The starting design is a nanobody that sits with all three CDRs against a largely hydrophobic patch on the medium subunit of Veillonella propanediol dehydratase. Every structure and ranking here is a computer prediction, with nothing measured.

Target sequence: MEVIIAPKPTIMIYHHPNVSVETIQDLLFGIEEEGIPYSLEARAASDDILLMADEASHASALSVGVGCSADTLVLSYKNLPPHQFIYRLRNYKQAKQTMRALGANAARLVKGNPFKTDPGLEVAF

Starting design: QVQLVESGGGLVQVGGSLRLSCVVSGSKLGLLYVGWYRQAPGKRREMVADIDFLSDIEYAGSVKGRFTISRDNAKKTSYLQMNNVKPEDTGVYYCRLTLTRDYWGQGTQVTVSS

Numbering is sequential along each chain and follows no antibody scheme. In CDR1, Leu29 and Leu32 rest on the target's Ile86, Phe125, Tyr77 and Phe115, while Tyr33 meets the end of a helix. CDR2 places Phe53 between that helix and nearby strands. In CDR3, Leu99 forms a backbone-to-backbone hydrogen bond with target Phe115. Each step mutates the incumbent, the best design so far.

The first step, Tyr33 to Lys with Thr100 to Ile, ranks lower. Tyr33 hydrogen-bonds to the backbone of target Leu109 and Gly112, and Thr100 lies against target Thr117 and Phe125. The variant cannot be placed reliably, and neither mutation can be blamed alone.

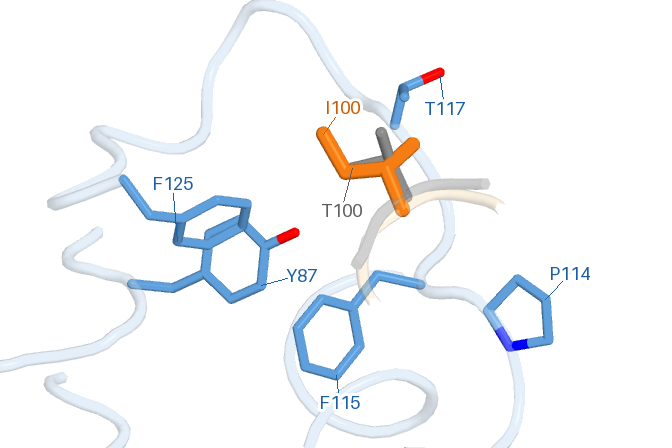
Thr100 to Ile near target Thr117 and Phe125, with the old side chain gray, the new one orange and target residues blue. These views use one predicted model apiece and draw its polar contacts as dashes; the discussion ignores those that don't recur across predictions.

Thr98 to Met, in CDR3, also ranks lower. Threonine rests on target Pro114, whereas the methionine design has no dependable pose. The longer side chain may fit poorly against this loop.

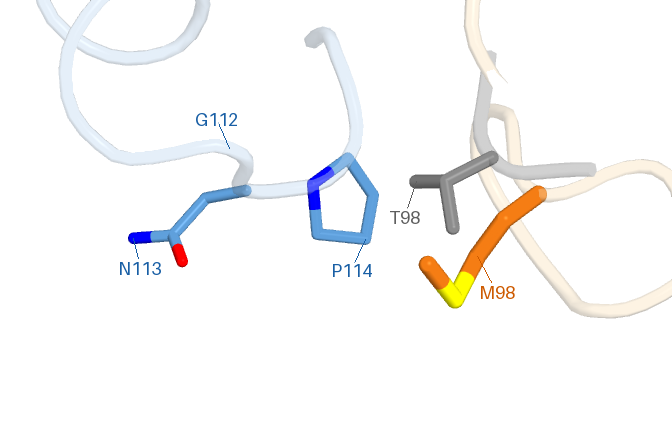
Thr98 to Met beside target Gly112, Asn113 and Pro114.

Changing Phe53 to Leu lowers the ranking. The ring contacts target Val64, Tyr77, Leu109 and Val110. Leucine is hydrophobic too but probably covers less of this surface, although its placement is uncertain.

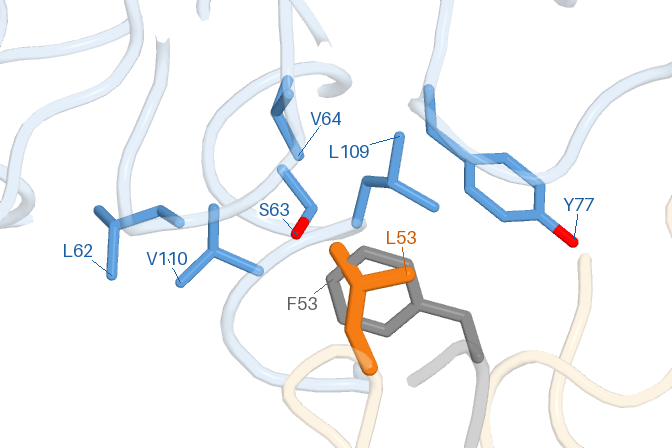
Phe53 to Leu among target Val64, Tyr77, Leu109 and Val110.

With Leu32 to Asp, the design ranks lower. Leucine lies against the rings of target Tyr77 and Phe115, where a carboxylate would likely shed water with little compensation. No trustworthy pose emerges to confirm this.

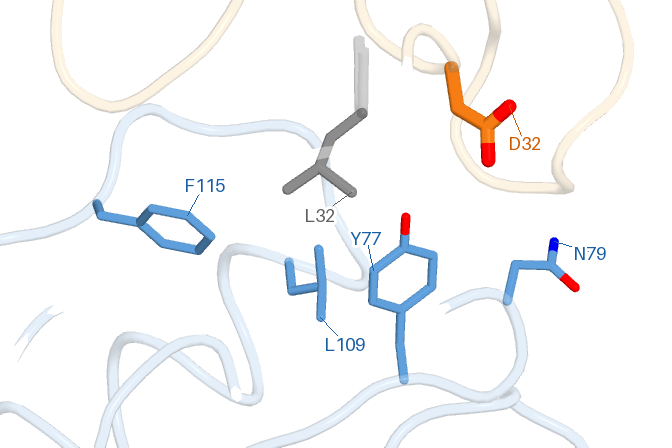
Leu32 to Asp, laid onto the earlier design's pose, near target Tyr77 and Phe115.

Lys28 to Gln together with Phe53 to Trp ranks below the incumbent. Lys28 in CDR1 touches target Ala124, but the variant's contacts are unresolved. Tryptophan may be too bulky for the Phe53 site, though the glutamine could also contribute.

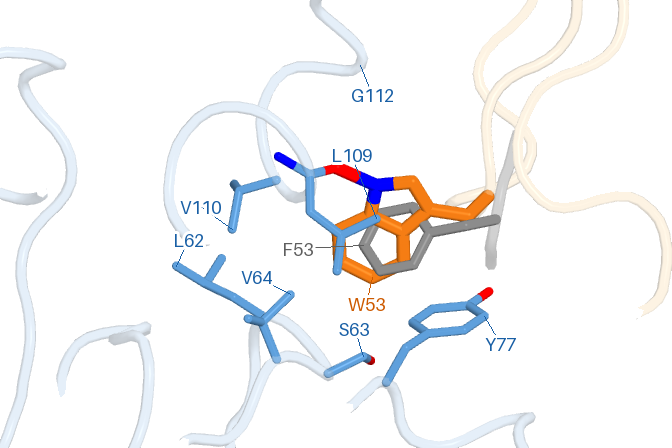
Phe53 to Trp among target Val64, Tyr77, Leu109 and Val110.

Pairing Tyr33 to Phe with Thr98 to Val ranks higher, and this becomes the incumbent. Phe33 gives up the hydroxyl's hydrogen bonds but lies against target Leu109 and Gly112. Valine keeps threonine's branched shape and its contact with target Pro114, offering a wholly nonpolar surface. Target Phe125 meanwhile gains contact with binder Lys28 and loses it with Leu99. Better hydrophobic matching is plausible, from either mutation or both.

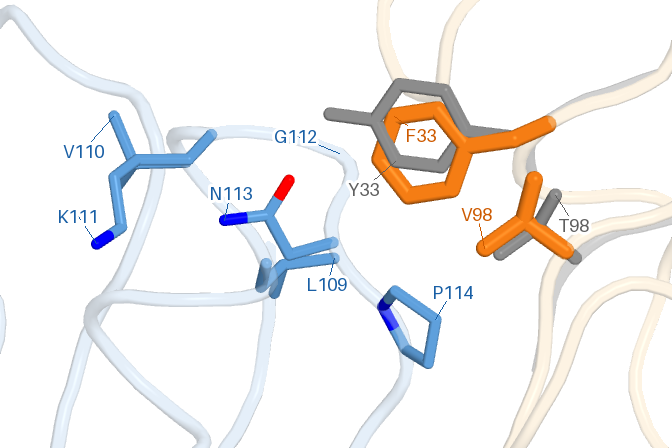
Tyr33 to Phe and Thr98 to Val along target Leu109 through Pro114.

Leu29 to Ile plus Arg101 to Val ranks far lower. In the incumbent, Leu29 leans on target Phe125, while Arg101 in CDR3 only grazes target Pro114. Both replacements branch near the backbone and might disturb their loops, but without a reliable pose the cause stays open.

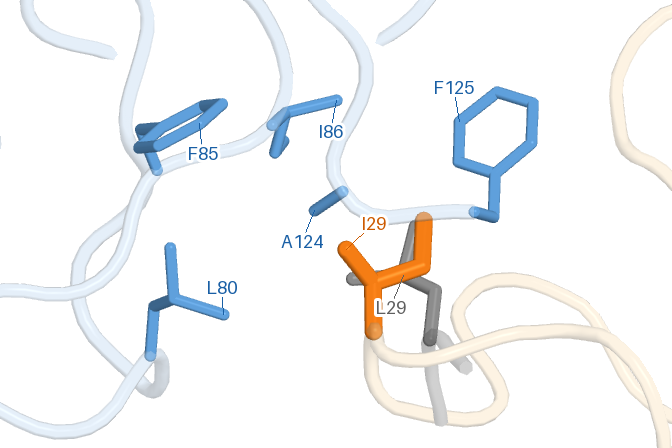
Leu29 to Ile near target Ile86, Ala124 and Phe125.

Arg101 to Lys ranks higher and is carried forward. Lysine keeps the positive charge and, like arginine, just brushes target Pro114. Binder Lys28 loses its contact with target Phe125. These contacts do not explain the gain.

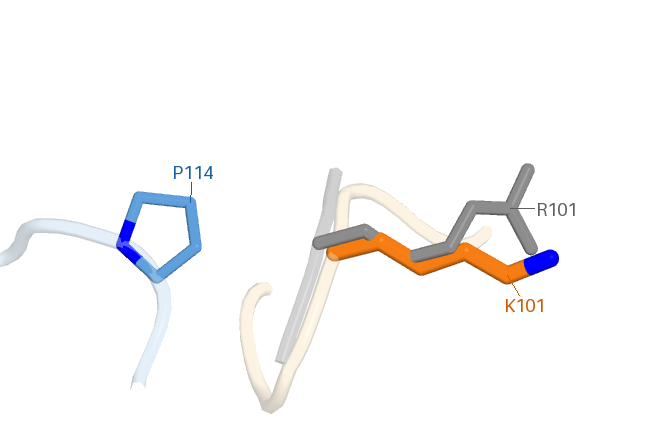
Arg101 to Lys beside target Pro114.

The next step combines Phe33 to His with Asp52 to Asn and ranks lower. Histidine touches target Gly112 and hydrogen-bonds to its backbone, but lacks phenylalanine's contact with target Leu109. Binder Leu32 also leaves target Phe115. Lost hydrophobic contact may outweigh the new bond. Position 52 in CDR2 has no lasting contact in either form, though an indirect effect is possible.

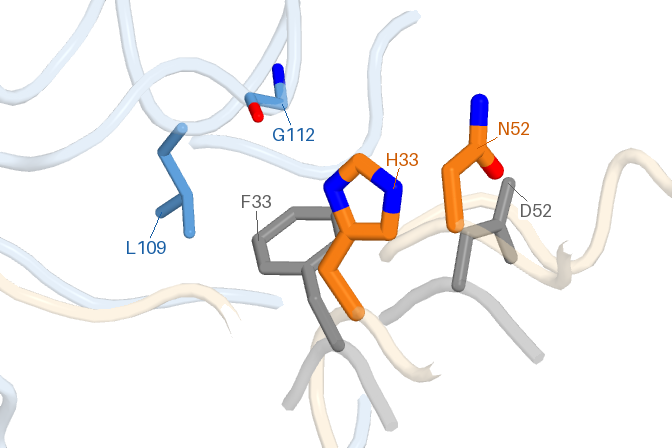
Phe33 to His and Asp52 to Asn, with target Leu109 and Gly112.

Mutating Asp102 to Tyr in CDR3 ranks far higher, giving a new incumbent. Aspartate has no consistent partner on the target, whereas tyrosine settles against target Pro114. Aromatic rings pair well with proline, so this added contact is a likely reason, perhaps helped by removing the charge.

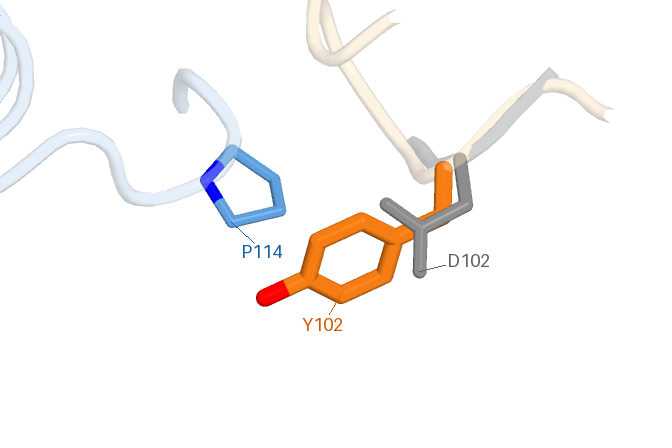
Asp102 to Tyr beside target Pro114.

Ser55 to Asp leaves the ranking about level, so serine stays. This CDR2 position goes from no stable contact to a glancing one with target Asn79, apparently too marginal to matter.

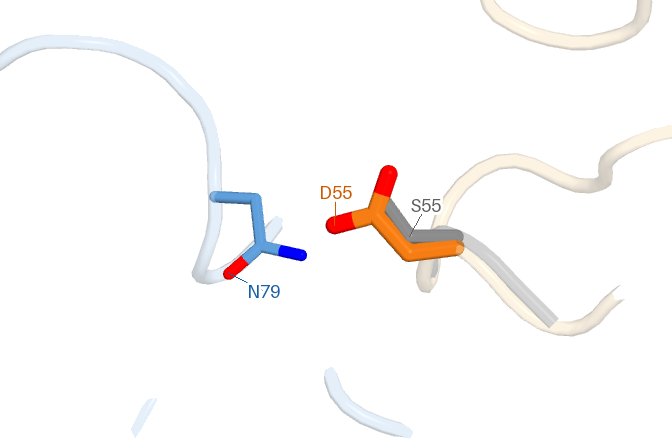
Ser55 to Asp beside target Asn79.

Phe53 to Tyr roughly ties with the incumbent and is not kept. Tyrosine hydrogen-bonds to the backbone of target Leu62 and trades contact with target Val64 for Val110. Elsewhere, binder Leu32 comes off target Phe115, and binder Leu54 off target Ser63. The gains and losses seem to cancel.

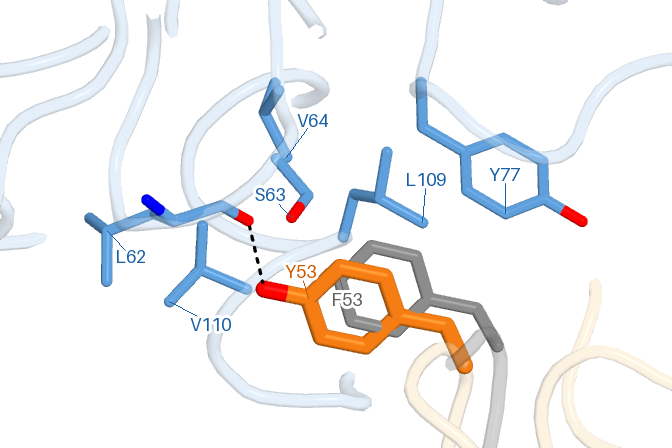
Phe53 to Tyr near target Leu62, Val64, Tyr77 and Val110.

Together, Leu54 to Phe and Leu99 to Ile rank far lower. Position 54 in CDR2 shifts from target Ser63 and Lys78 to Leu62 and Val110, while binder Phe53 picks up Ser63. Ile99 keeps the backbone bond and the contact with target Phe125, and also touches target Phe115, which binder Leu32 loses. The rearrangement may be costly, but the two mutations' shares cannot be separated.

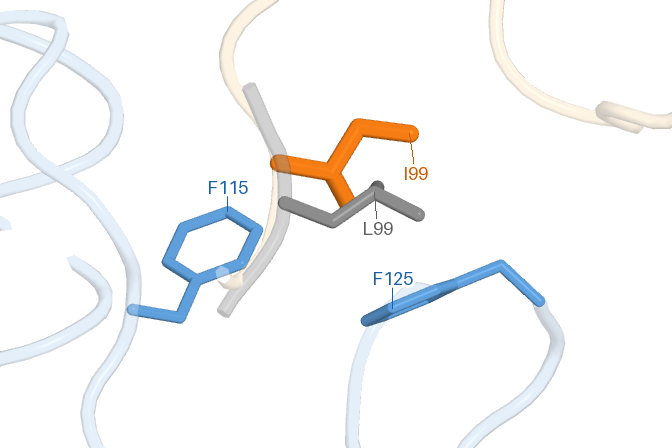
Leu99 to Ile beside target Phe115 and Phe125.

Leu32 to Phe combined with Phe53 to Tyr ranks lower. Phe32 keeps target Tyr77 and reaches Ile86 and Leu109, but loses Phe115. Tyr53 makes hydrogen bonds with target Leu62 and Tyr77, while binder Leu54 leaves target Ser63. Since Tyr53 alone is about neutral, the larger ring at 32 is the likelier problem, at least in this pairing.

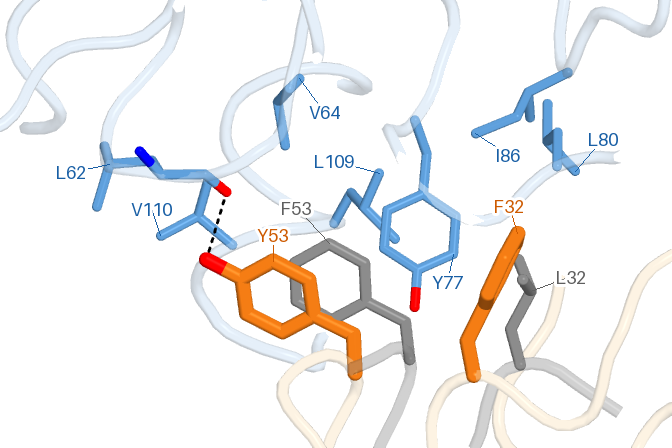
Leu32 to Phe and Phe53 to Tyr among target Leu62, Tyr77, Ile86 and Leu109.

Gly30 to Asn with Phe33 to Tyr ranks higher, and both enter the incumbent. Where glycine has no regular contact, Asn30 in CDR1 hydrogen-bonds to target Tyr77. The restored Tyr33 keeps the ring against target Leu109 and Gly112 and bonds to the backbone of Leu109 and Val110. Helix ends expose carbonyls that suit a hydroxyl donor, though either mutation could account for the gain.

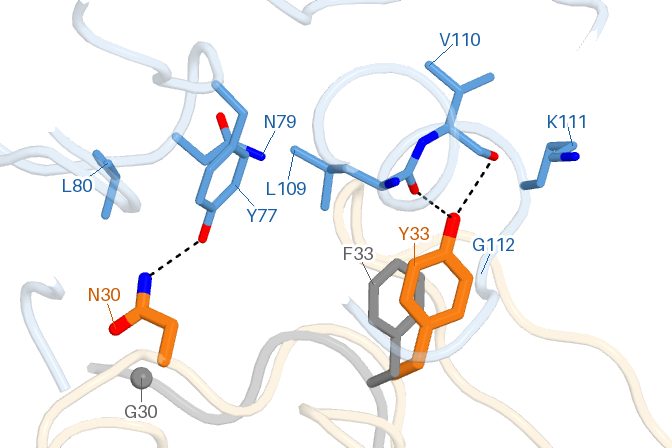
Gly30 to Asn and Phe33 to Tyr with target Tyr77, Leu109, Val110 and Gly112.

Tyr33 to Asp ranks far lower. The ring contacts and hydrogen bonds disappear, leaving only a faint touch on target Gly112. Aspartate is probably too short, and its charged side chain cannot donate to backbone carbonyls.

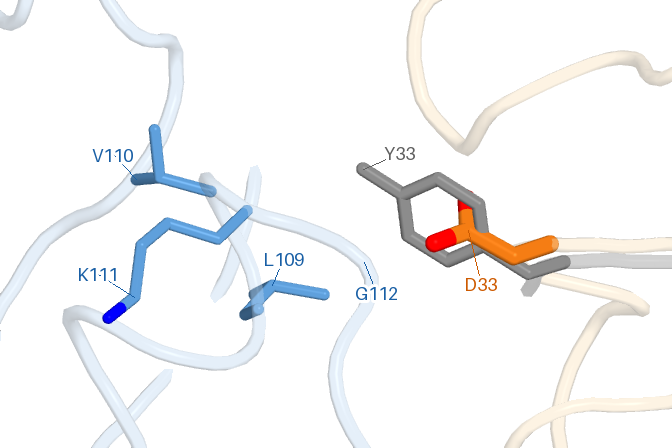
Tyr33 to Asp beside target Leu109 through Gly112.

The best design overall carries Gly30 to Asn, Thr98 to Val, Arg101 to Lys and Asp102 to Tyr, with Tyr33 back as it began. It ranks far higher than the start, and its interface is predicted with confidence.

Final design: QVQLVESGGGLVQVGGSLRLSCVVSGSKLNLLYVGWYRQAPGKRREMVADIDFLSDIEYAGSVKGRFTISRDNAKKTSYLQMNNVKPEDTGVYYCRLVLTKYYWGQGTQVTVSS

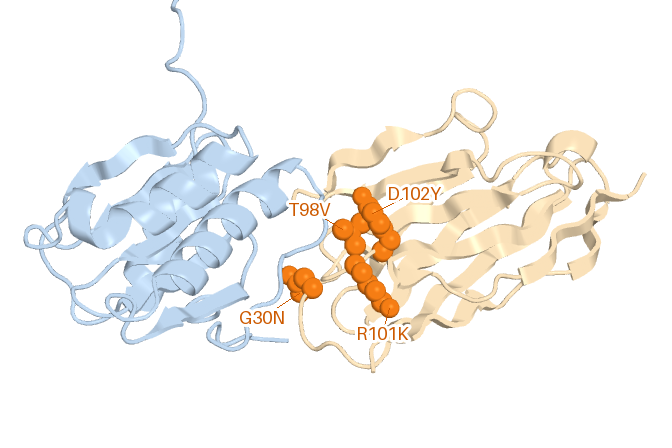
The final complex, with the target pale blue, the binder pale orange and side chains that differ from the start as orange spheres.

The predictions favor a binder that covers this target's hydrophobic patch with closely sized side chains. That means Leu29 against target Ile86 and Phe125, Leu32 against target Tyr77 and Phe115, and Phe or Tyr at 53 against target Tyr77 and Leu109. Binder position 33 also does best with Phe or Tyr, lying on the helix end, and the top pairing has Tyr there with Asn30 bonding to target Tyr77.

In CDR3, they favor compact Val98 and aromatic Tyr102 around target Pro114, the tyrosine being the clearest single gain. Leu99 supplies the backbone bond to target Phe115, Thr100 covers target Thr117 and Phe125, and Lys is preferred to Arg at 101 for no evident reason.

They disfavor Asp at 32 or 33, Leu at 53 and Met at 98. The pairs Ile29 with Val101 and Phe54 with Ile99 fare especially poorly. In these models, extra hydrogen bonds bring no benefit when existing hydrophobic contacts are lost along the way.